# Reshaping a minibinder against a DUF4783 domain-containing protein

Here is our target, a DUF4783 domain-containing protein from a Cyclobacteriaceae bacterium: MRTNKWIAVVVLAFIYGGAMAQTEIFAPIKDAIKANNAKEAIKHFNQSVDINIEGDVNNYSKAQAEFVLADFFKKHPASDFSIIHAGASENALMFYAICKYTSGGSSYSVLMRVKESAKKYYVHEISFIKE

And here is our starting minibinder, 93 residues long: DNRVDFYYEGGEPGRRGEIIERLLREAVRESGLPDVIAHINLERPTVLIVDMSPNARHNAQVRFPSDEGDDDLDEDELREDFREALRKLKAAQ

The predicted pose of the binder on its target:
């Protein structure tokens, strides 16, 4: 019976730690996108990143990605941007977030994929899929 | 030995969710893709299929009929739509 207190503490810590870890990976880029701050957003990008705008997929340098995002934000200013779900691949080498981006009366599903390199997380893909 | 995880938006999955999950699991197993995430929006309605294989770069979207009216999902049509979507994801690897 005395081991139950330890089990409960471990379970609570694991639950909070797991969920917050995945959300924390995406929190800085979520905030940058919600603010329509392309310069801040690309700080989290890989040097080479795939950007899908409504089915138009291209591979960009980080510097090109800033321009592409800024253009999207100018055309579709964010009313809101939130994470719907975040998780990891089975081998835990890739992490993803499915988000909702709203702009006036329009909305987009946003998929982001990140990978870890040198103990930091870098976005390798961001897709804006019109709903 | 495939992983398919399902996440829902826009309502209660119910019987339509059970059919979608069964048919998509079949298509994923047939495709050989080892790790797939499915986001099902019951309001749009759509399934966003995300390939989480190593070095995966692509996703696919499948639309299905809304829960408007009395018609059930056409399972044969939906099965083929999922097969085509997974075929495209596999080919893009």
């Amino acid at each position: 019976m005395r081991t139950n207190k330890w089990i409960a503490v471990v379970v609570l810590a694991f639950i909070y730690g797991g969920a917050m870890a995945q959300t924390e990976i995406f929190a800085p880029i979520k905030d940058a996108i919600k603010a329509n701050n392309a310069k801040e957003a690309i700080k989290h990008f890989n040097q080479s990143v795939d950007i899908n705008i409504e089915g138009d997929v291209n591979n960009y340098s980080k510097a090109q990605a800033e321009f592409v995002l800024a253009d999207f934000f100018k055309k579709h200013p964010a009313s809101d941007f939130s994470i719907i779900h975040a998780g990891a691949s089975e081998n835990a080498l890739m992490f993803y977030a499915i988000c909702k981006y709203t702009s006036g009366g329009s909305s987009y599903s946003v998929l982001m994929r990140v990978k870890e390199s040198a103990k930091k997380y870098y976005v390798h893909e961001i897709s804006f899929i019109k709903e | 030995d495939n992983r398919v995880d399902f996440y829902y938006e826009g309502g209660e999955p119910g019987r339509r969710g059970e059919i979608i999950e069964r048919l998509l699991r079949e298509a994923v197993r047939e495709s050989g893709l080892p790790d797939v995430i499915a986001h099902i929006n019951l309001e749009r309605p759509t399934v966003l299929i995300v390939d989480m294989s190593p070095n995966a770069r692509h996703n696919a979207q499948v639309r299905f009929p809304s829960d408007e009216g009395d018609d059930d999902l056409d399972e044969d049509e939906l099965r083929e739509d999922f097969r085509e979507a997974l075929r495209k994801l596999k080919a893009a690897q």

The site lies mostly on the target's β-strands. They offer hydrophobic surface at Tyr96, Ile98, Leu111 and Ile129, along with charges such as Asp50, Lys100 and Arg113, while a loop adds Ser89, Glu90 and Met94.

Every structure and outcome we discuss comes from computation, and none from experiment. Each mutant is built on, and compared with, the best design so far, which we call the reference.

## Valine in place of Tyr7 and Met52, glutamine in place of Ala56

The binder's Tyr7 packs against and hydrogen-bonds to target His85. Its Met52 covers target Ser89, Met94 and Tyr96, while its Ala56 only grazes the surface. Predicted affinity is retained, and we keep the starting design.

The valines reach only target His85 and Tyr96, but the glutamine's backbone bonds to target Arg113. Gains and losses may cancel.

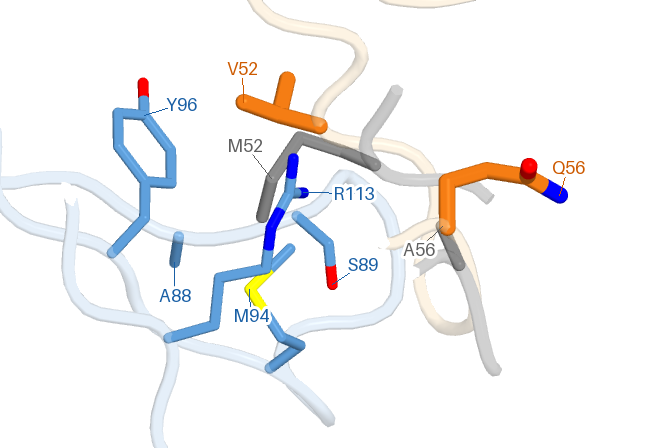
Valine at 52 and glutamine at 56 (orange, old side chains gray), with target Met94, Tyr96 and Arg113 (blue). Here and below, any dashes link polar atoms that lie close in one sampled model; the text counts only contacts that most of the models share.

## Isoleucine in place of Asp35

Asp35, on the binder's second strand, hydrogen-bonds to the backbone of target Glu90, despite their like charges. The binder bearing isoleucine is predicted to underperform the reference.

Isoleucine hardly reaches that glutamate, and binder Arg3 loses its contacts too. Relieving the repulsion apparently does not repay the lost grip on this loop.

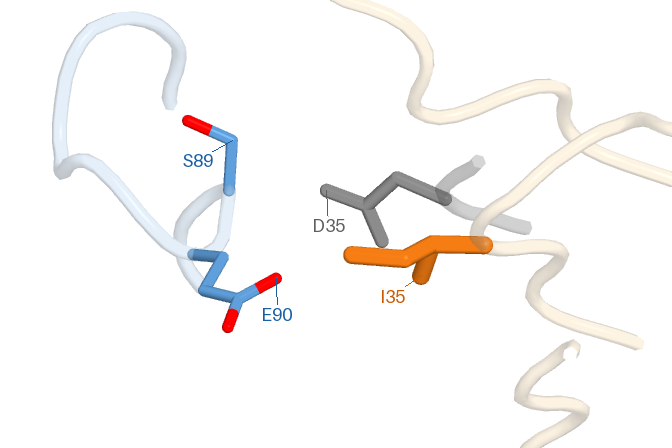
Isoleucine in place of Asp35, with target Ser89 and Glu90.

## Proline in place of Asp51

Asp51, on the binder's third strand, bonds through its backbone to target Arg113. The modeled complex suggests that proline tightens binding, so this mutant becomes the reference.

That bond survives, and binder His58, Asn59 and Gln61 gain contacts with target Glu125, Ser127 and Ile129, respectively, although binder Arg3 and Asp35 lose hydrogen bonds. Proline restricts the backbone and may settle the following loop against the target.

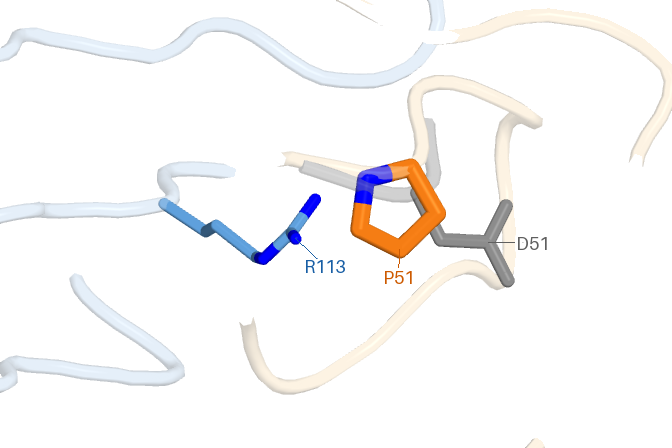
Proline in place of Asp51, with target Arg113.

## Histidine in place of Arg44, methionine in place of Asn59

Both positions lie in binder loops. Arg44 rests on target Ser107 and Glu131; Asn59 touches target Leu111 and Ile129 and hydrogen-bonds to Ser127. Per the model, the pair probably enhances recognition, and we carry both forward.

Histidine still meets target Glu131. Methionine gives up the hydrogen bond but keeps both hydrophobic partners, which plausibly prefer a nonpolar neighbor. We cannot divide the credit.

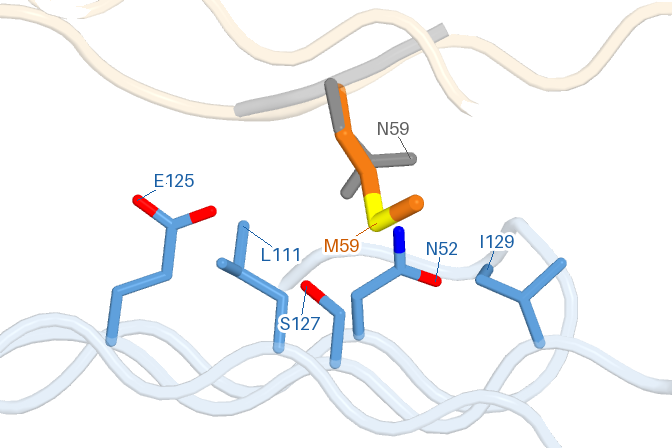
Methionine in place of Asn59, with target Leu111, Ser127 and Ile129.

## Proline in place of Tyr7, aspartate in place of Ser53, valine in place of Met59

Binder Tyr7 leans on target His85, binder Ser53 brushes target Met94, and binder Met59 lies on target Leu111 and Ile129. Predicted affinity is diminished, so the reference stands.

All three new residues keep the same partners, so their contacts do not explain the loss. Nearby, binder Pro54 trades target Asn91 for Lys115, suggesting a shifted loop.

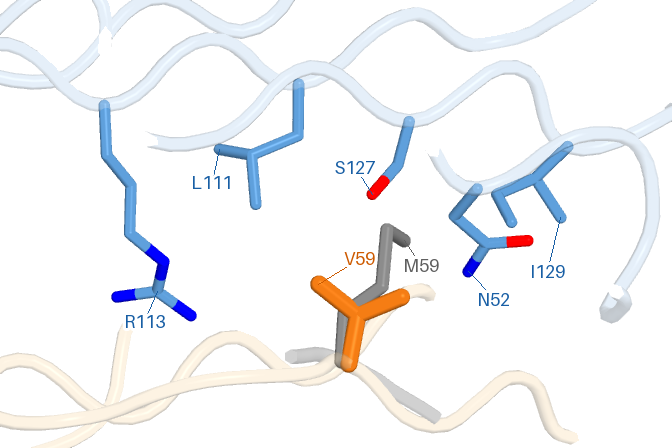
Valine in place of Met59, with target Leu111 and Ile129.

## Isoleucine in place of Arg3

Arg3, on the binder's first strand, has no lasting target contact in the current reference. The binder bearing isoleucine is predicted to perform like the reference, and arginine stays.

Isoleucine finds no partner either, which probably explains why removing a charge matters so little.

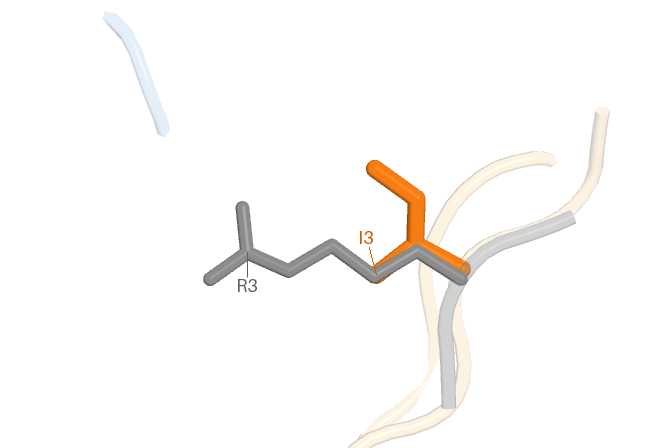
Isoleucine in place of Arg3, with no target residue near enough to draw.

## Phenylalanine in place of Tyr7, serine in place of Ile37 and Arg57

On the binder, Tyr7 meets target His85, Ile37 meets target Tyr96, and the loop residue Arg57 forms a salt bridge with target Asp50. The modeled complex suggests that these mutations loosen binding.

Phenylalanine preserves the packing, Ser37 exchanges packing for a hydrogen bond, and Ser57 loses the salt bridge. Either small polar side chain could be responsible.

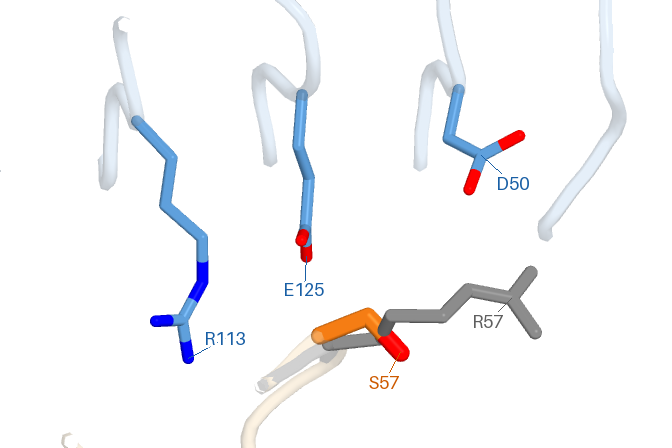
Serine in place of Arg57, with target Asp50, Arg113 and Glu125.

## Valine in place of Ile37

Here we trim one carbon from the binder's second-strand contact with target Tyr96. Per the model, this probably leaves recognition intact, and we keep isoleucine.

Valine sits against the same aromatic ring, so a smaller branched hydrophobic residue seems sufficient.

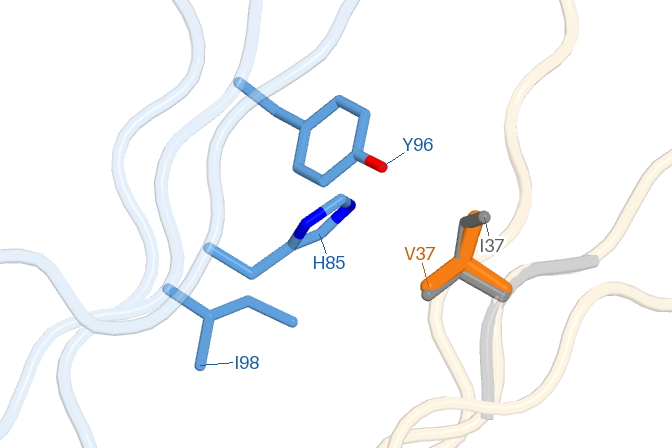
Valine in place of Ile37, with target His85, Tyr96 and Ile98.

## Glutamine in place of Pro51, lysine in place of Arg63

Binder Pro51 makes the backbone bond to target Arg113, and Arg63, on the binder's fourth strand, bonds to the backbone of target Lys130. Predicted affinity falls far below that of the reference.

Glutamine keeps its backbone bond, but lysine holds no stable contact. The cost may come from losing proline's rigidity, arginine's hydrogen-bonding reach, or both.

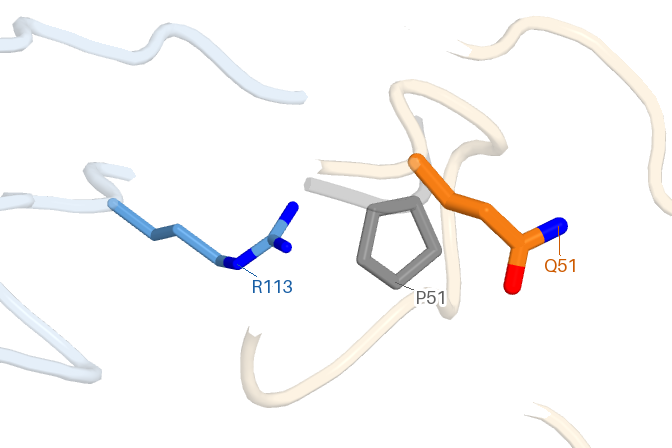
Glutamine in place of Pro51, with target Arg113.

## Phenylalanine in place of Tyr7, Arg57 and His58

Binder Tyr7 touches target His85, and binder Arg57 pairs with target Asp50. Binder His58 rests on target Val57, with backbone bonds to target Arg113 and Glu125. The binder bearing three phenylalanines is predicted to underperform the reference by a wide margin.

Positions 7 and 58 keep their contacts, while Phe57 loses the salt bridge and lies against target Glu125. A nonpolar ring among acidic groups is a likely culprit, though it is not tested alone.

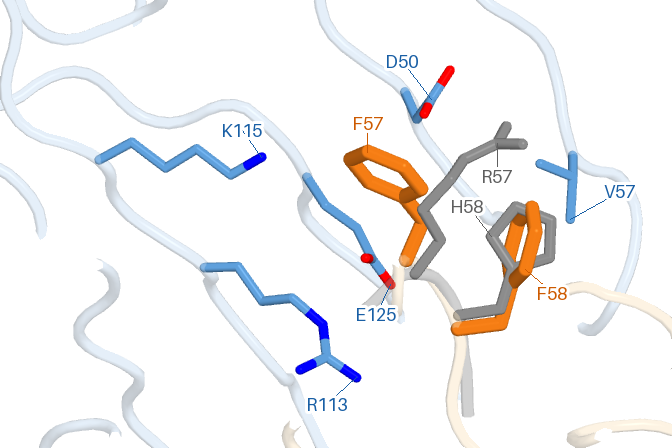
Phenylalanine in place of Arg57 and His58, with target Asp50, Val57 and Glu125.

## Asparagine in place of His39, alanine in place of Val50

From the binder's strands, His39 contacts target His85 and Ile98, and Val50 contacts target Leu111. The modeled complex suggests that binding does not change, and neither mutation is kept.

Asparagine retains only target Ile98, and alanine scarcely reaches the surface. New packing elsewhere, including binder Ile37 against target Ile98, may compensate.

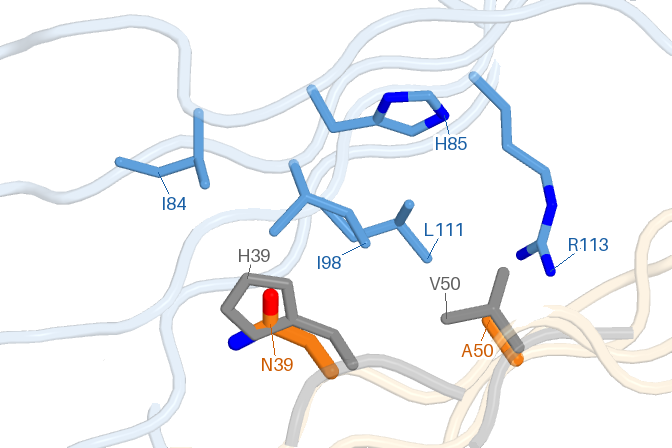
Asparagine at 39 and alanine at 50, with target His85, Ile98 and Leu111.

## Leucine in place of Tyr7, asparagine in place of Glu9, lysine in place of Arg57

Binder Tyr7 lies against target His85, while binder Glu9 and Arg57 form salt bridges with target Lys100 and Asp50. Per the model, this mutant probably impairs recognition severely.

Leucine maintains the packing, but both bridges disappear, a likely reason for the drop. Notice that lysine keeps the positive charge and still misses the aspartate, so arginine's length and shape may matter.

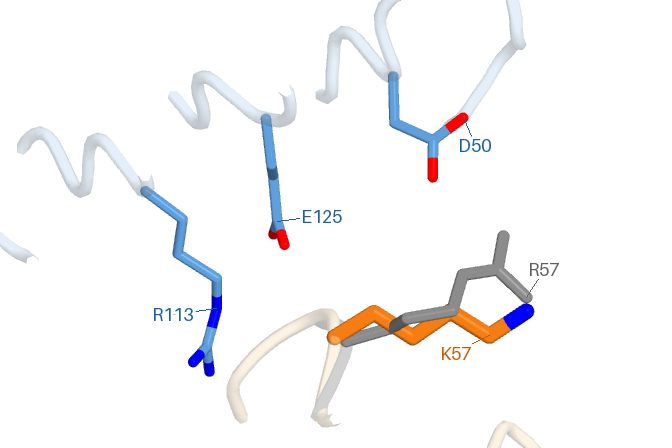
Lysine in place of Arg57, with target Asp50, Arg113 and Glu125.

## Glutamate in place of Asp35

In the current reference, binder Asp35 merely sits near the like charge of target Glu90. With glutamate, predicted affinity is retained, and the reference is unchanged.

The longer side chain packs against target Ser89 and Glu90 and bonds to the latter's backbone. The persisting repulsion may offset those gains.

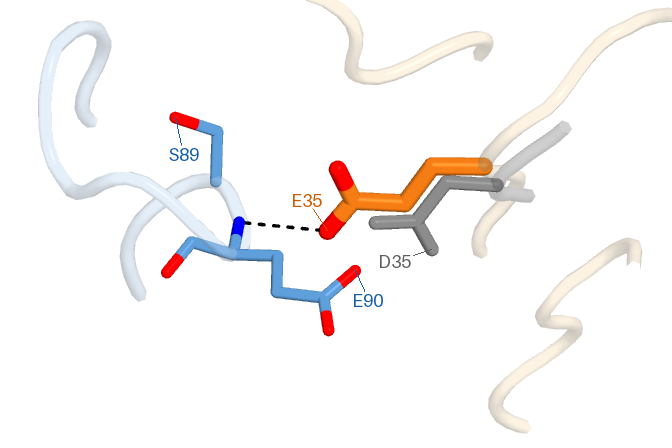
Glutamate in place of Asp35, with target Ser89 and Glu90.

## Glutamate in place of Asp35, leucine in place of Met52, valine in place of Met59

Binder Asp35 is near target Glu90. The binder's Met52 covers target Met94 and Tyr96, and its Met59 covers target Leu111 and Ile129. The binder bearing all three mutations is predicted to outperform the reference, and replaces it.

Glutamate again grips the loop, leucine adds target Ser89, and valine keeps both partners. Binder Leu48 also regains target Ile129. Since glutamate alone is neutral, the gain probably involves one or both branched residues, which are less flexible than methionine.

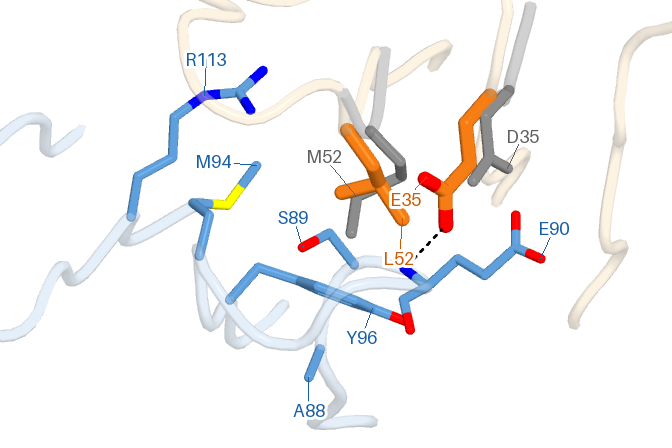
Leucine at 52 and glutamate at 35, with target Ser89, Glu90, Met94 and Tyr96.

## Tyrosine in place of Glu35

Binder Glu35 now touches target Ser89 and Glu90, bonding to the latter's backbone. The modeled complex suggests that tyrosine leaves binding unchanged, so glutamate stays.

Tyrosine still rests on target Glu90, with neither the hydrogen bond nor the repulsion. Those two effects may balance.

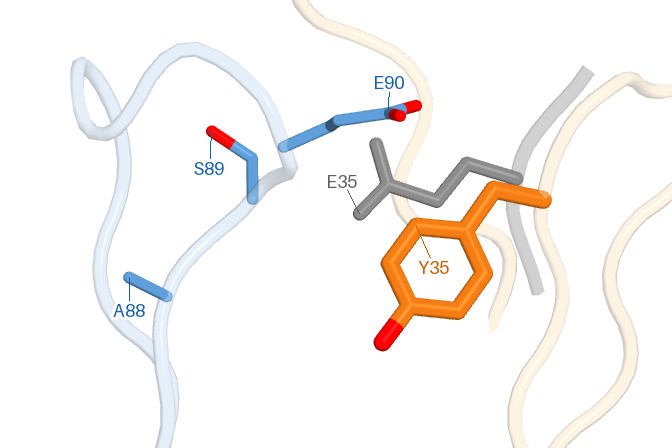
Tyrosine in place of Glu35, with target Ala88, Ser89 and Glu90.

## Proline in place of Tyr7, valine in place of Ile37, serine in place of Thr46

Binder Tyr7 and Ile37 meet target His85 and Tyr96, while Thr46, on the binder's third strand, has no regular partner. Per the model, recognition probably remains intact, and we keep the reference.

Proline preserves the packing, valine adds target Ile98, and serine stays uninvolved. With Pro7 tolerated here and Val59 in the reference, suspicion for their earlier joint loss falls on binder Asp53, although the backgrounds differ.

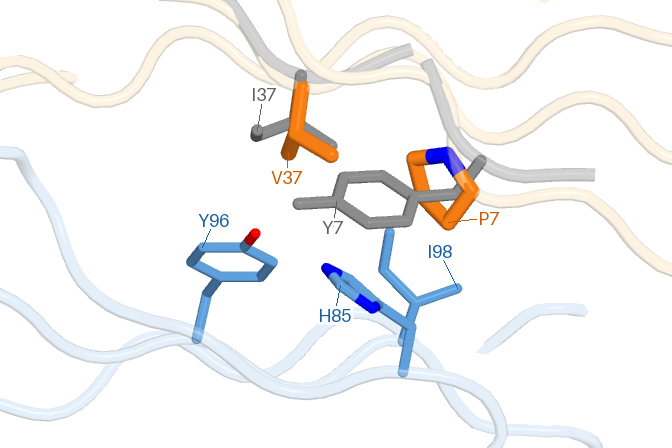
Valine at 37 and proline at 7, with target His85, Tyr96 and Ile98.

## What this target wants from a binder

Our best design carries Glu35, His44, Pro51, Leu52 and Val59. Its interface is modeled with confidence, and it is predicted to bind far better than the start.

Here is its sequence: DNRVDFYYEGGEPGRRGEIIERLLREAVRESGLPEVIAHINLEHPTVLIVPLSPNARHVAQVRFPSDEGDDDLDEDELREDFREALRKLKAAQ

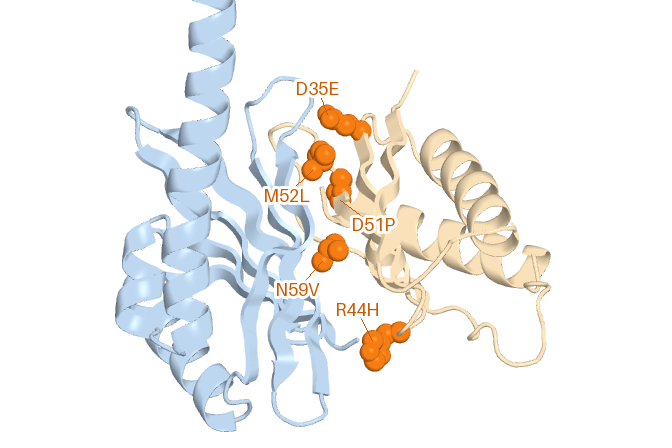
The final complex, target pale blue and binder pale orange, with side chains that differ from the start as orange spheres.

The predictions favor proline at binder position 51, the only mutation that helps on its own. They favor hydrophobic side chains at 52, against target Met94 and Tyr96, at 59, against target Leu111 and Ile129, and at 37, where isoleucine or valine serves.

Around that packing, they favor keeping binder Arg57 opposite target Asp50. Every mutant lacking it fares worse, though each carries other mutations. Thinner evidence supports binder Glu9 opposite target Lys100, and binder Arg63 at the backbone of target Lys130.

Binder positions 3 and 7 look permissive, and 35 accepts aspartate, glutamate or tyrosine. The predictions argue against isoleucine at 35 and, more tentatively, against serine at 37, aspartate at 53, and assuming that lysine can stand in for an interface arginine.